# Side-chain chemistry at the interface of a minibinder and a scytonemin biosynthesis protein

The target was a scytonemin biosynthesis protein from Cyanophyceae.

Target sequence: MFTRSFSGSAMKYLTQFGLPLLSTLGVATFSMAANAALLVGNTSGNNIVIFDEITGDFRGELIPDNGLLDSPNTFVYGPDGNLYISSGTTPENSAILRFTPEGEFIDVFASGNGLFRPYGVAFGPDGNLYVSSFLSDEILRYNGTTGKFIDVFAQR

Starting minibinder: MAIIPVEFPNLKEEQVKEIEEQLNEFKEQGLIESYELERTEEGLAAYITIPPNKPLQFTLSVPDLDSDGFFLSNTIQRL

Predicted complex (target, then binder):
Amino acid sequence: MFTRSFSGSAMKYLTQFGLPLLSTLGVATFSMAANAALLVGNTSGNNIVIFDEITGDFRGELIPDNGLLDSPNTFVYGPDGNLYISSGTTPENSAILRFTPEGEFIDVFASGNGLFRPYGVAFGPDGNLYVSSFLSDEILRYNGTTGKFIDVFAQR
Amino acid sequence: MAIIPVEFPNLKEEQVKEIEEQLNEFKEQGLIESYELERTEEGLAAYITIPPNKPLQFTLSVPDLDSDGFFLSNTIQRL
Repeated sequence: MFTRSFSGSAMKYLTQFGLPLLSTLGVATFSMAANAALLVGNTSGNNIVIFDEITGDFRGELIPDNGLLDSPNTFVYGPDGNLYISSGTTPENSAILRFTPEGEFIDVFASGNGLFRPYGVAFGPDGNLYVSSFLSDEILRYNGTTGKFIDVFAQR
Repeated sequence: MAIIPVEFPNLKEEQVKEIEEQLNEFKEQGLIESYELERTEEGLAAYITIPPNKPLQFTLSVPDLDSDGFFLSNTIQRL
């Protein structure tokens, strides 16, 4: 669906001429083009997609709907540069999933201990992971390095 | 400035109002420059104009009227 709204334009890629820009200057410049992007995570689409930050052009899927994500809500980058995604609709599959910044699945970082329909996810100033567990009305705290459950930080 | 489409399945008018209220608030906060909504055969499309060079993360969210206690959401994050 998203790709149909954006026509490709004739683009001149420097790679067509076999010239990496960095080698001609002898000075490392920041190659920020790979990071000039907007991510959109879709609960109903079970995916995360990428748009070019400058042009708005669709650049593809970071994480496709391949069965790993189930109704994802939010996501953040952790201090390790990895992507942490709230996912799941049942107590059994509710989790914070960890992916590389390139979209490769690493592991189930945090789960269990009453986590049910995670929504918000954030690393606190103490380095721990705080997860709002929407259907249990709790904020759960997990160790930000190991993913081990610490406690119920807050509840209603 | 990039214009990003964010899509929802068919929403009721009360859900569309909630999306509009969130987008208006984001615009007042400077998180987005502007938006335009379009109802389509496939659902609702929000065309959001994103300002450049700012830290950016926000979530558009409405209750899913077909699944009690669940949300339909889209999270936008600058890489």

Binding was never measured; all structures and outcomes described here were computational predictions.

## The patch around target L38, F51 and E53

The first design, A2L+P5M+E7L, was a much poorer predicted binder than the start. In the binder's first strand, A2 had rested against target E53 and P5 against target F51, while E7 had no regular partner. The variant could not be placed reliably on the target, and no single edit could be blamed.

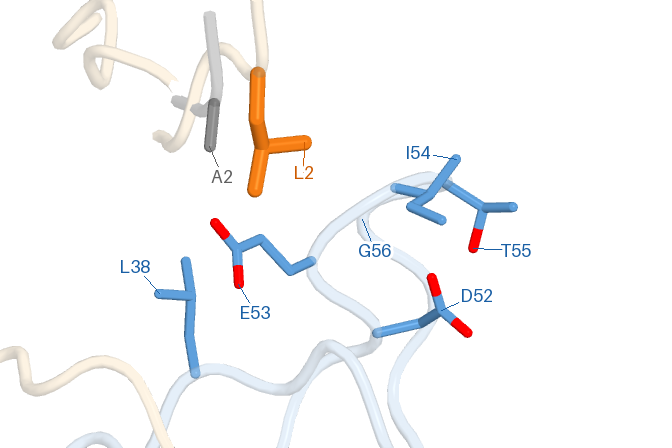
Binder edit A2L near target L38, E53 and I54, with the old side chain gray, the new one orange and target residues blue. The close-ups each come from a single predicted structure, whose polar contacts are dashed; a bond that most other predictions lack is treated as absent in the text.

E42D+I50E was also predicted to weaken binding greatly. Binder E42 lay in a loop without lasting target contact, but I50, in strand 3, had leaned on target L38. Placing a carboxylate against a leucine was plausibly costly, although the variant's position was too uncertain to confirm this.

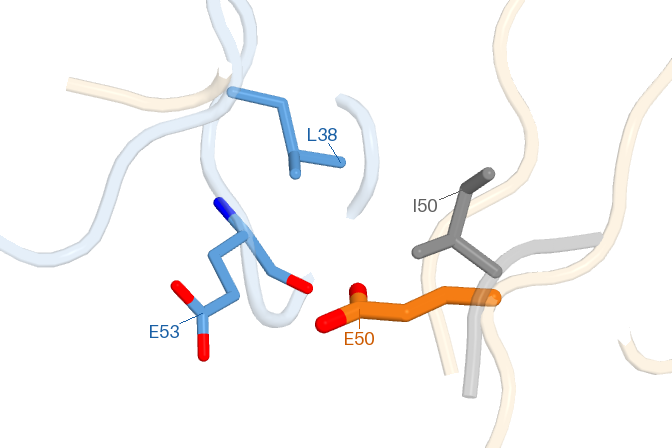
I50E, overlaid on the earlier pose, beside target L38 and E53.

A2K+P5L+T75F gave a much poorer predicted binder with no well-defined binding mode. Besides altering the partners of target E53 and F51, it replaced binder T75 in strand 5, which had paired backbones with target G41, hydrogen-bonded to the backbone of target N73 and touched target T74 and F75. A phenyl ring may have been too bulky there, but its effect was not isolated.

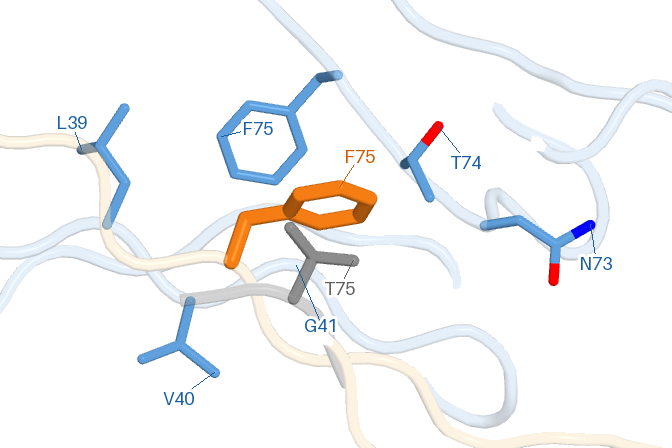
T75F, overlaid on the earlier pose, among target G41, N73, T74 and F75.

## Strands 1 and 5 against the target's sheet

V6L+N74Q left predicted binding about the same, and the start remained the best design so far. At binder position 6, leucine settled against target V40, which valine had only grazed. Glutamine at binder position 74 preserved the hydrogen bond to target N42, as might be expected when one amide replaces another.

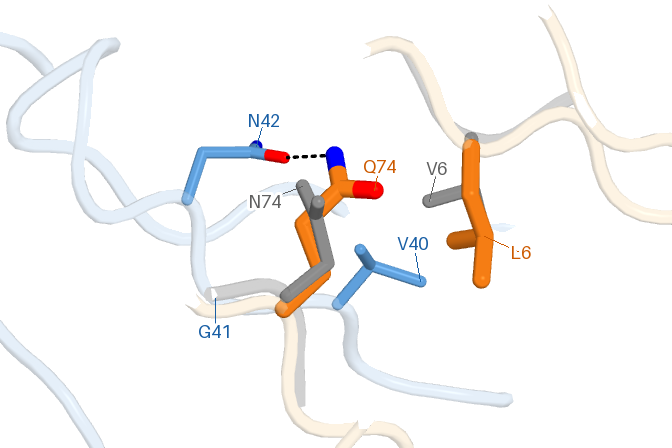
N74Q and V6L with target V40, G41 and N42.

Q77F made no appreciable difference to predicted binding and was not kept. Like glutamine, the phenylalanine in strand 5 paired its backbone with target L39 and lay against target F75 and Y77. The aromatic ring thus found no additional partner.

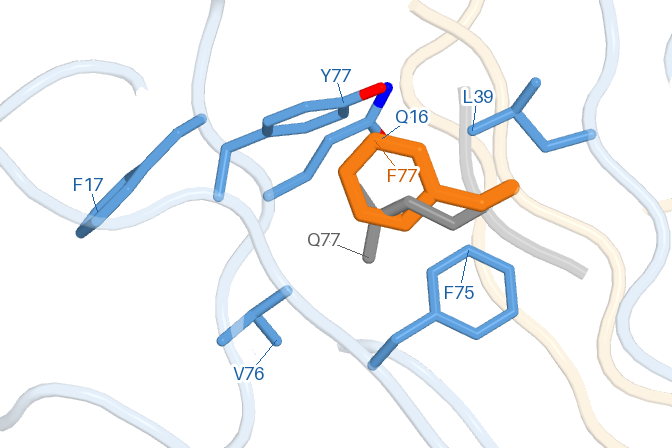
Q77F beside target L39, F75, V76 and Y77.

A2F+E42S was predicted to weaken binding. The small binder A2, next to target E53, became a large aromatic residue, and the complex lost its dependable geometry. Because binder E42 had no persistent contact, position 2 was the likelier cause, perhaps through crowding.

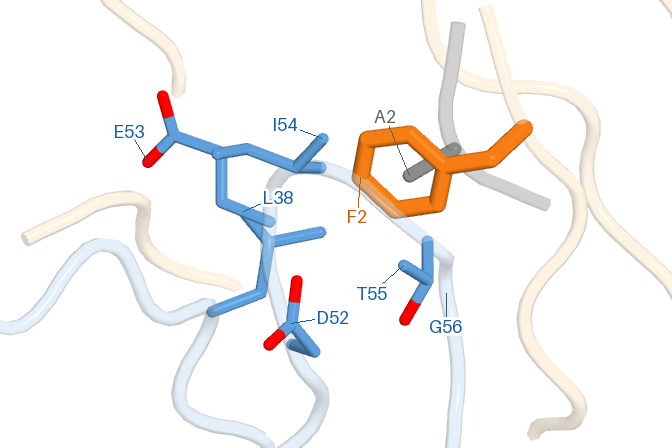
A2F near target L38, D52, E53 and I54.

Q77L produced a better predicted binder, which became the best design so far. Binder L77 retained the backbone bond to target L39 and the contacts with target F75 and Y77, and now also nestled against target L39 and V76. A branched aliphatic side chain apparently fitted this hydrophobic surface better than polar glutamine or a flat ring. The gain came even though binder L79 lost its backbone bond and packing with target A37.

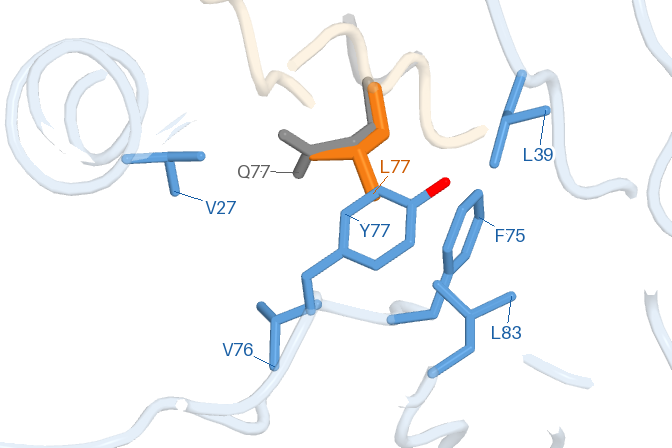
Q77L among target L39, F75, V76 and Y77, with the old binder overlaid on the new pose.

## The helical flank and the entry to strand 5

Added to the Q77L design, L31I was predicted neither to strengthen nor to weaken binding. Neither isomer made sustained contact with the target from this binder loop, so the exchange had little to act on.

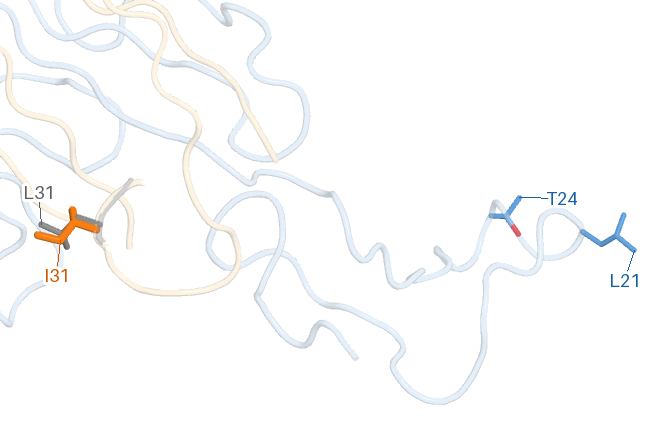
L31I shown with target L21 and T24.

The F26Y design was likewise an equivalent predicted binder. The edit added a hydroxyl to a ring in the binder's first helix, which engaged the target consistently neither before nor after. Like L31I, it was left behind.

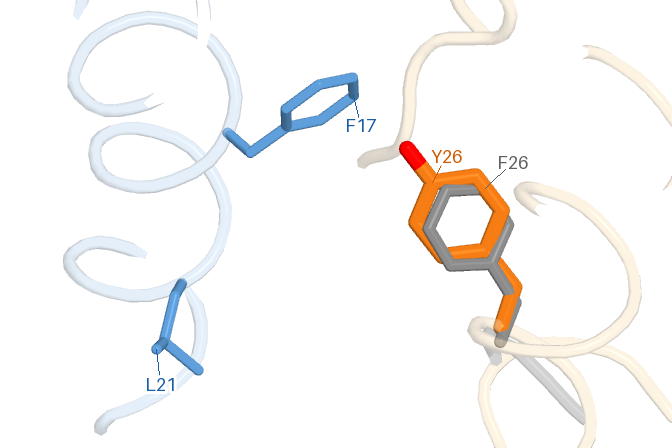
F26Y shown with target F17 and L21.

Q29R+L31Y+S73N yielded a poorer predicted binder. Binder positions 29 and 31 still had no regular partners. Asparagine at binder position 73 kept the hydrogen bonds to target T43 and N73 and pressed more closely on the latter, while binder S61 lost its bond to target Y119. The larger side chain may have disturbed this polar region, though it was not tested alone.

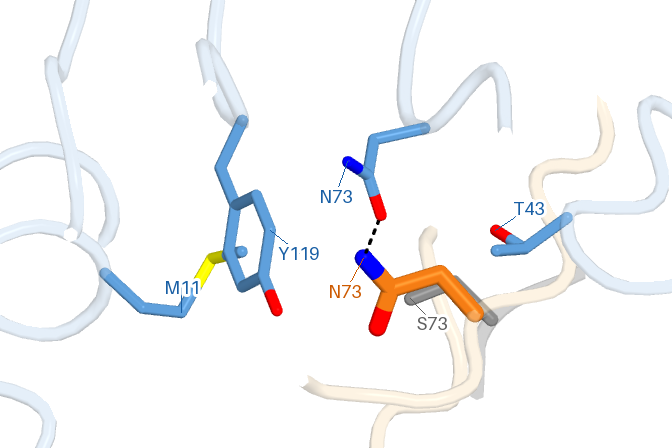
Binder S73N beside target T43, N73 and Y119.

With F70M, predicted binding was essentially unchanged, and the edit was not retained. Phenylalanine in this binder loop had touched target T89, R117 and L135; methionine reached only T89 and R117, and the binder shifted on the target. The aromatic ring therefore seemed dispensable.

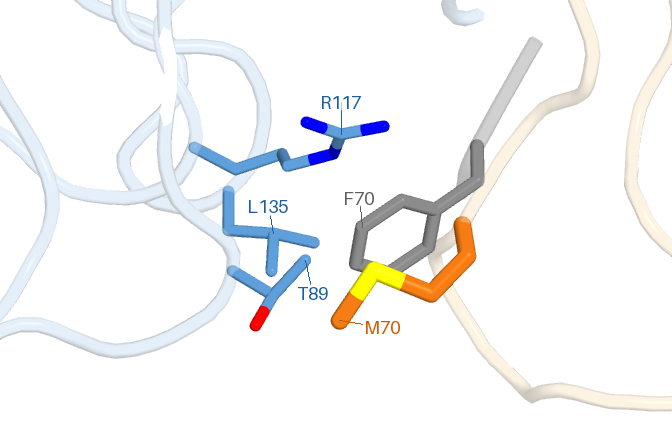
F70M with target T89, R117 and L135.

## The terminal strands and the adjoining loop

A2G+I4W was predicted to weaken binding sharply. Binder G2 only brushed target E53 and I54, where alanine had sat against E53, and binder W4 reached target L38 as well as F51. The binder moved, and its hydrogen bond to target Y119 passed from S61 to the backbone of F71. Either glycine's flexibility or tryptophan's bulk could have unsettled the first strand.

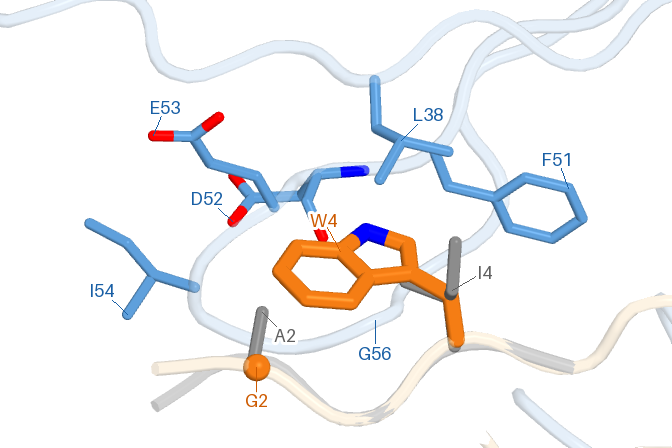
I4W and A2G near target L38, F51, E53 and I54, with the old binder overlaid on the new pose.

A far poorer predicted binder came from L31V+T75E+I76P, for which no trustworthy placement emerged. Binder I76 had only skimmed target L38, L39 and V40, but it lay between residues that paired backbones with target G41 and L39. Proline lacks an amide hydrogen and tends to distort strands, while glutamate at binder position 75 would bring charge toward target F75. Either could have disrupted the pairing.

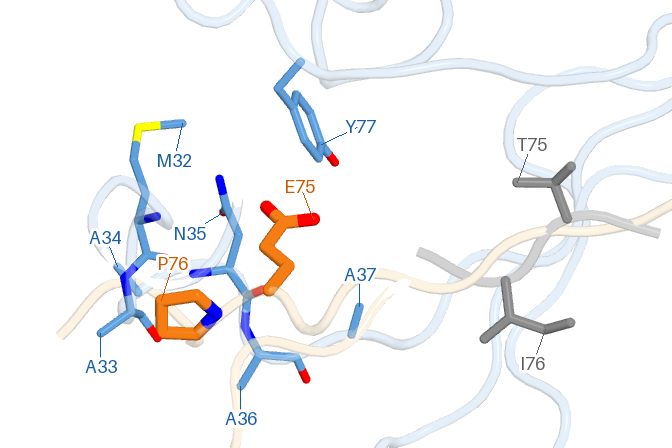
T75E and I76P, overlaid on the earlier pose, with target M32 through A37 and Y77.

F70D+L79R was predicted to strengthen binding, and both edits joined Q77L in the best design so far. Binder D70 gave up target T89 and L135 but formed a salt bridge with target R117. At the C terminus, leucine had touched target M32 and Y77; arginine lay along target A34, A37, L39 and Y77, hydrogen-bonded to the A34 backbone and restored backbone pairing with A37. Its long aliphatic stem and polar tip probably suited this mixed surface, although the two edits' contributions could not be separated.

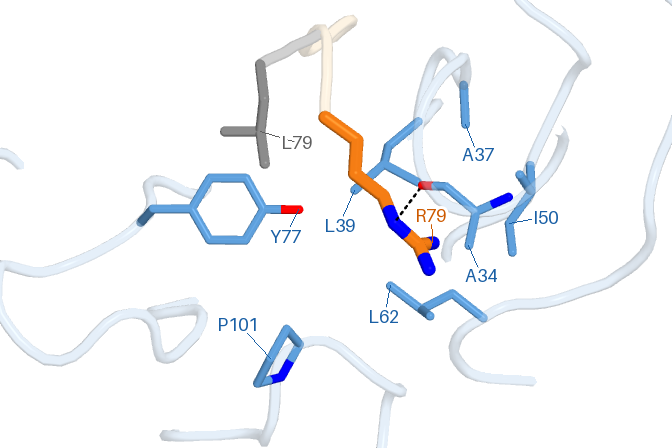
L79R among target A34, A37, L39, Y77 and P101.

## Strand 5 and its neighbouring contacts

Against this background, E18I+N74F was a poorer predicted binder. Binder position 18, in the helix, remained without a regular partner. Binder F74 leaned on target N42 but could not reproduce asparagine's hydrogen bond, and binder S73 lost a bond to target T43. These polar losses may have outweighed a contact gained between binder L77 and target V76.

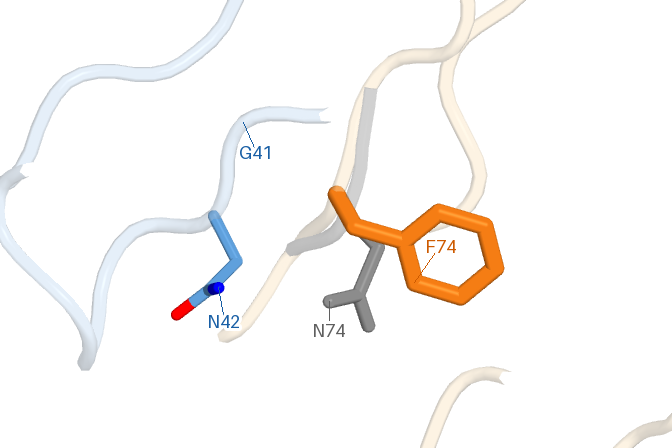
N74F beside target G41 and N42, with the old binder overlaid on the new pose.

F71Y+I76M+L77F had little net effect on predicted binding and was not carried forward. Binder Y71 stayed against target Y119 and F134 and bonded to Y119 through its backbone, but left target N73 and R117. Binder M76 packed against target L38 and V40, whereas F77 lost leucine's packing with target L39. Elsewhere, binder D70 replaced S61 as a partner of target Y119, binder A2 left target E53, and binder S73 lost a bond to target T43. Gains and losses may have cancelled.

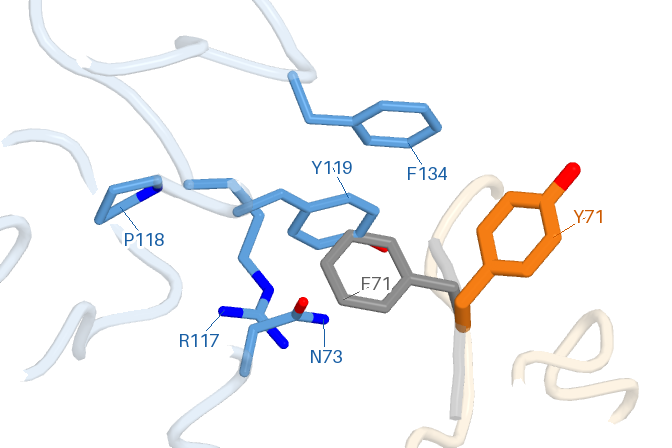
F71Y with target N73, R117, Y119 and F134.

I3T+P5E+Q57K made a better predicted binder and became the best design so far. In strand 4, binder K57 kept the hydrogen bond to the backbone of target F75 and added contact with target V76, plausibly through its longer aliphatic chain. Binder position 3 stayed marginal, and E5 largely withdrew from target F51. Binder V6 now met target V40, and binder D70 and the F71 backbone bonded to target Y119 in place of S61. Binder I4 lost target L38, and binder S73 lost a bond to target T43. No single edit could be credited amid this rearrangement.

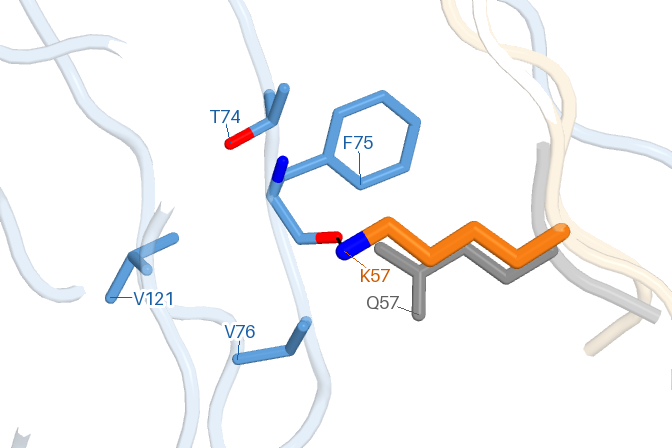
Q57K near target T74, F75, V76 and V121.

I50S+R79Q was predicted to weaken binding substantially. Serine at binder position 50 no longer reached target L38, although binder I4 regained contact with it. Binder Q79 touched only target Y77, losing arginine's backbone pairing with target A37, its packing against A37 and L39, and the hydrogen bond it had by then formed with the backbone of target P101. Both shorter side chains gave up contacts, so either may have contributed.

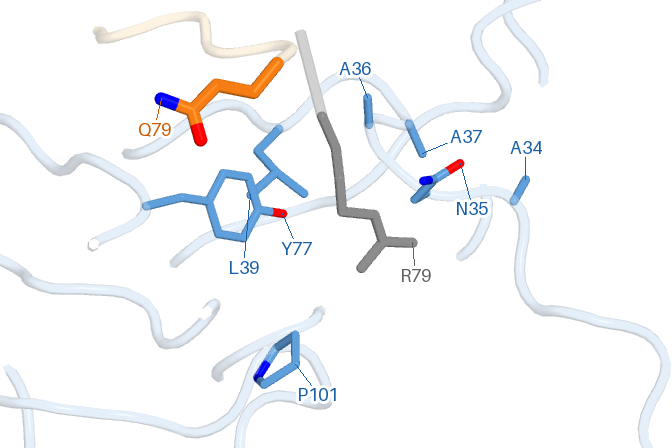
R79Q among target A37, L39, Y77 and P101.

## The interface as a whole

The best design overall combined I3T+P5E+Q57K+F70D+Q77L+L79R. It was a far better predicted binder than the start, with a confidently modelled interface.

Final minibinder: MATIEVEFPNLKEEQVKEIEEQLNEFKEQGLIESYELERTEEGLAAYITIPPNKPLKFTLSVPDLDSDGDFLSNTILRR

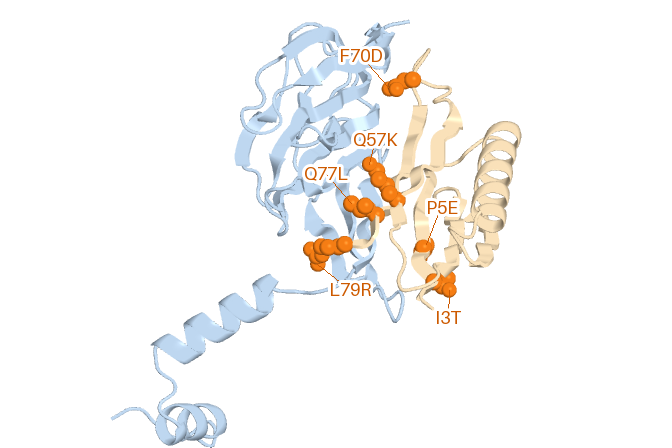
The whole final complex, with the target pale blue, the binder pale orange and side chains that differ from the start as orange spheres.

The predictions favored a binder whose last strand extended the target's sheet, with binder positions 73, 75, 77 and 79 pairing backbones with target T43, G41, L39 and A37. Along that strand they favored serine at 73, a hydrogen-bonding amide at 74 and threonine at 75, followed by leucine at 77, the only gain traced to a single edit. Binder R78, never varied, formed a salt bridge with target E53, and arginine at 79 spanned target A37, L39 and Y77.

Around this strand, the preferred binder had alanine at 2, a hydrophobic residue at 50 for target L38, lysine at 57 beside target V76, aspartate at 70 facing target R117, and an aromatic ring at 71 against target Y119 and F134.

The edits to avoid were inferred from combinations and so remained tentative. The predictions disfavored designs that replaced binder A2, put tryptophan at 4, made 50 polar, enlarged 73, removed the amide at 74, brought bulk or charge to 75, placed proline at 76 or exchanged R79 for glutamine.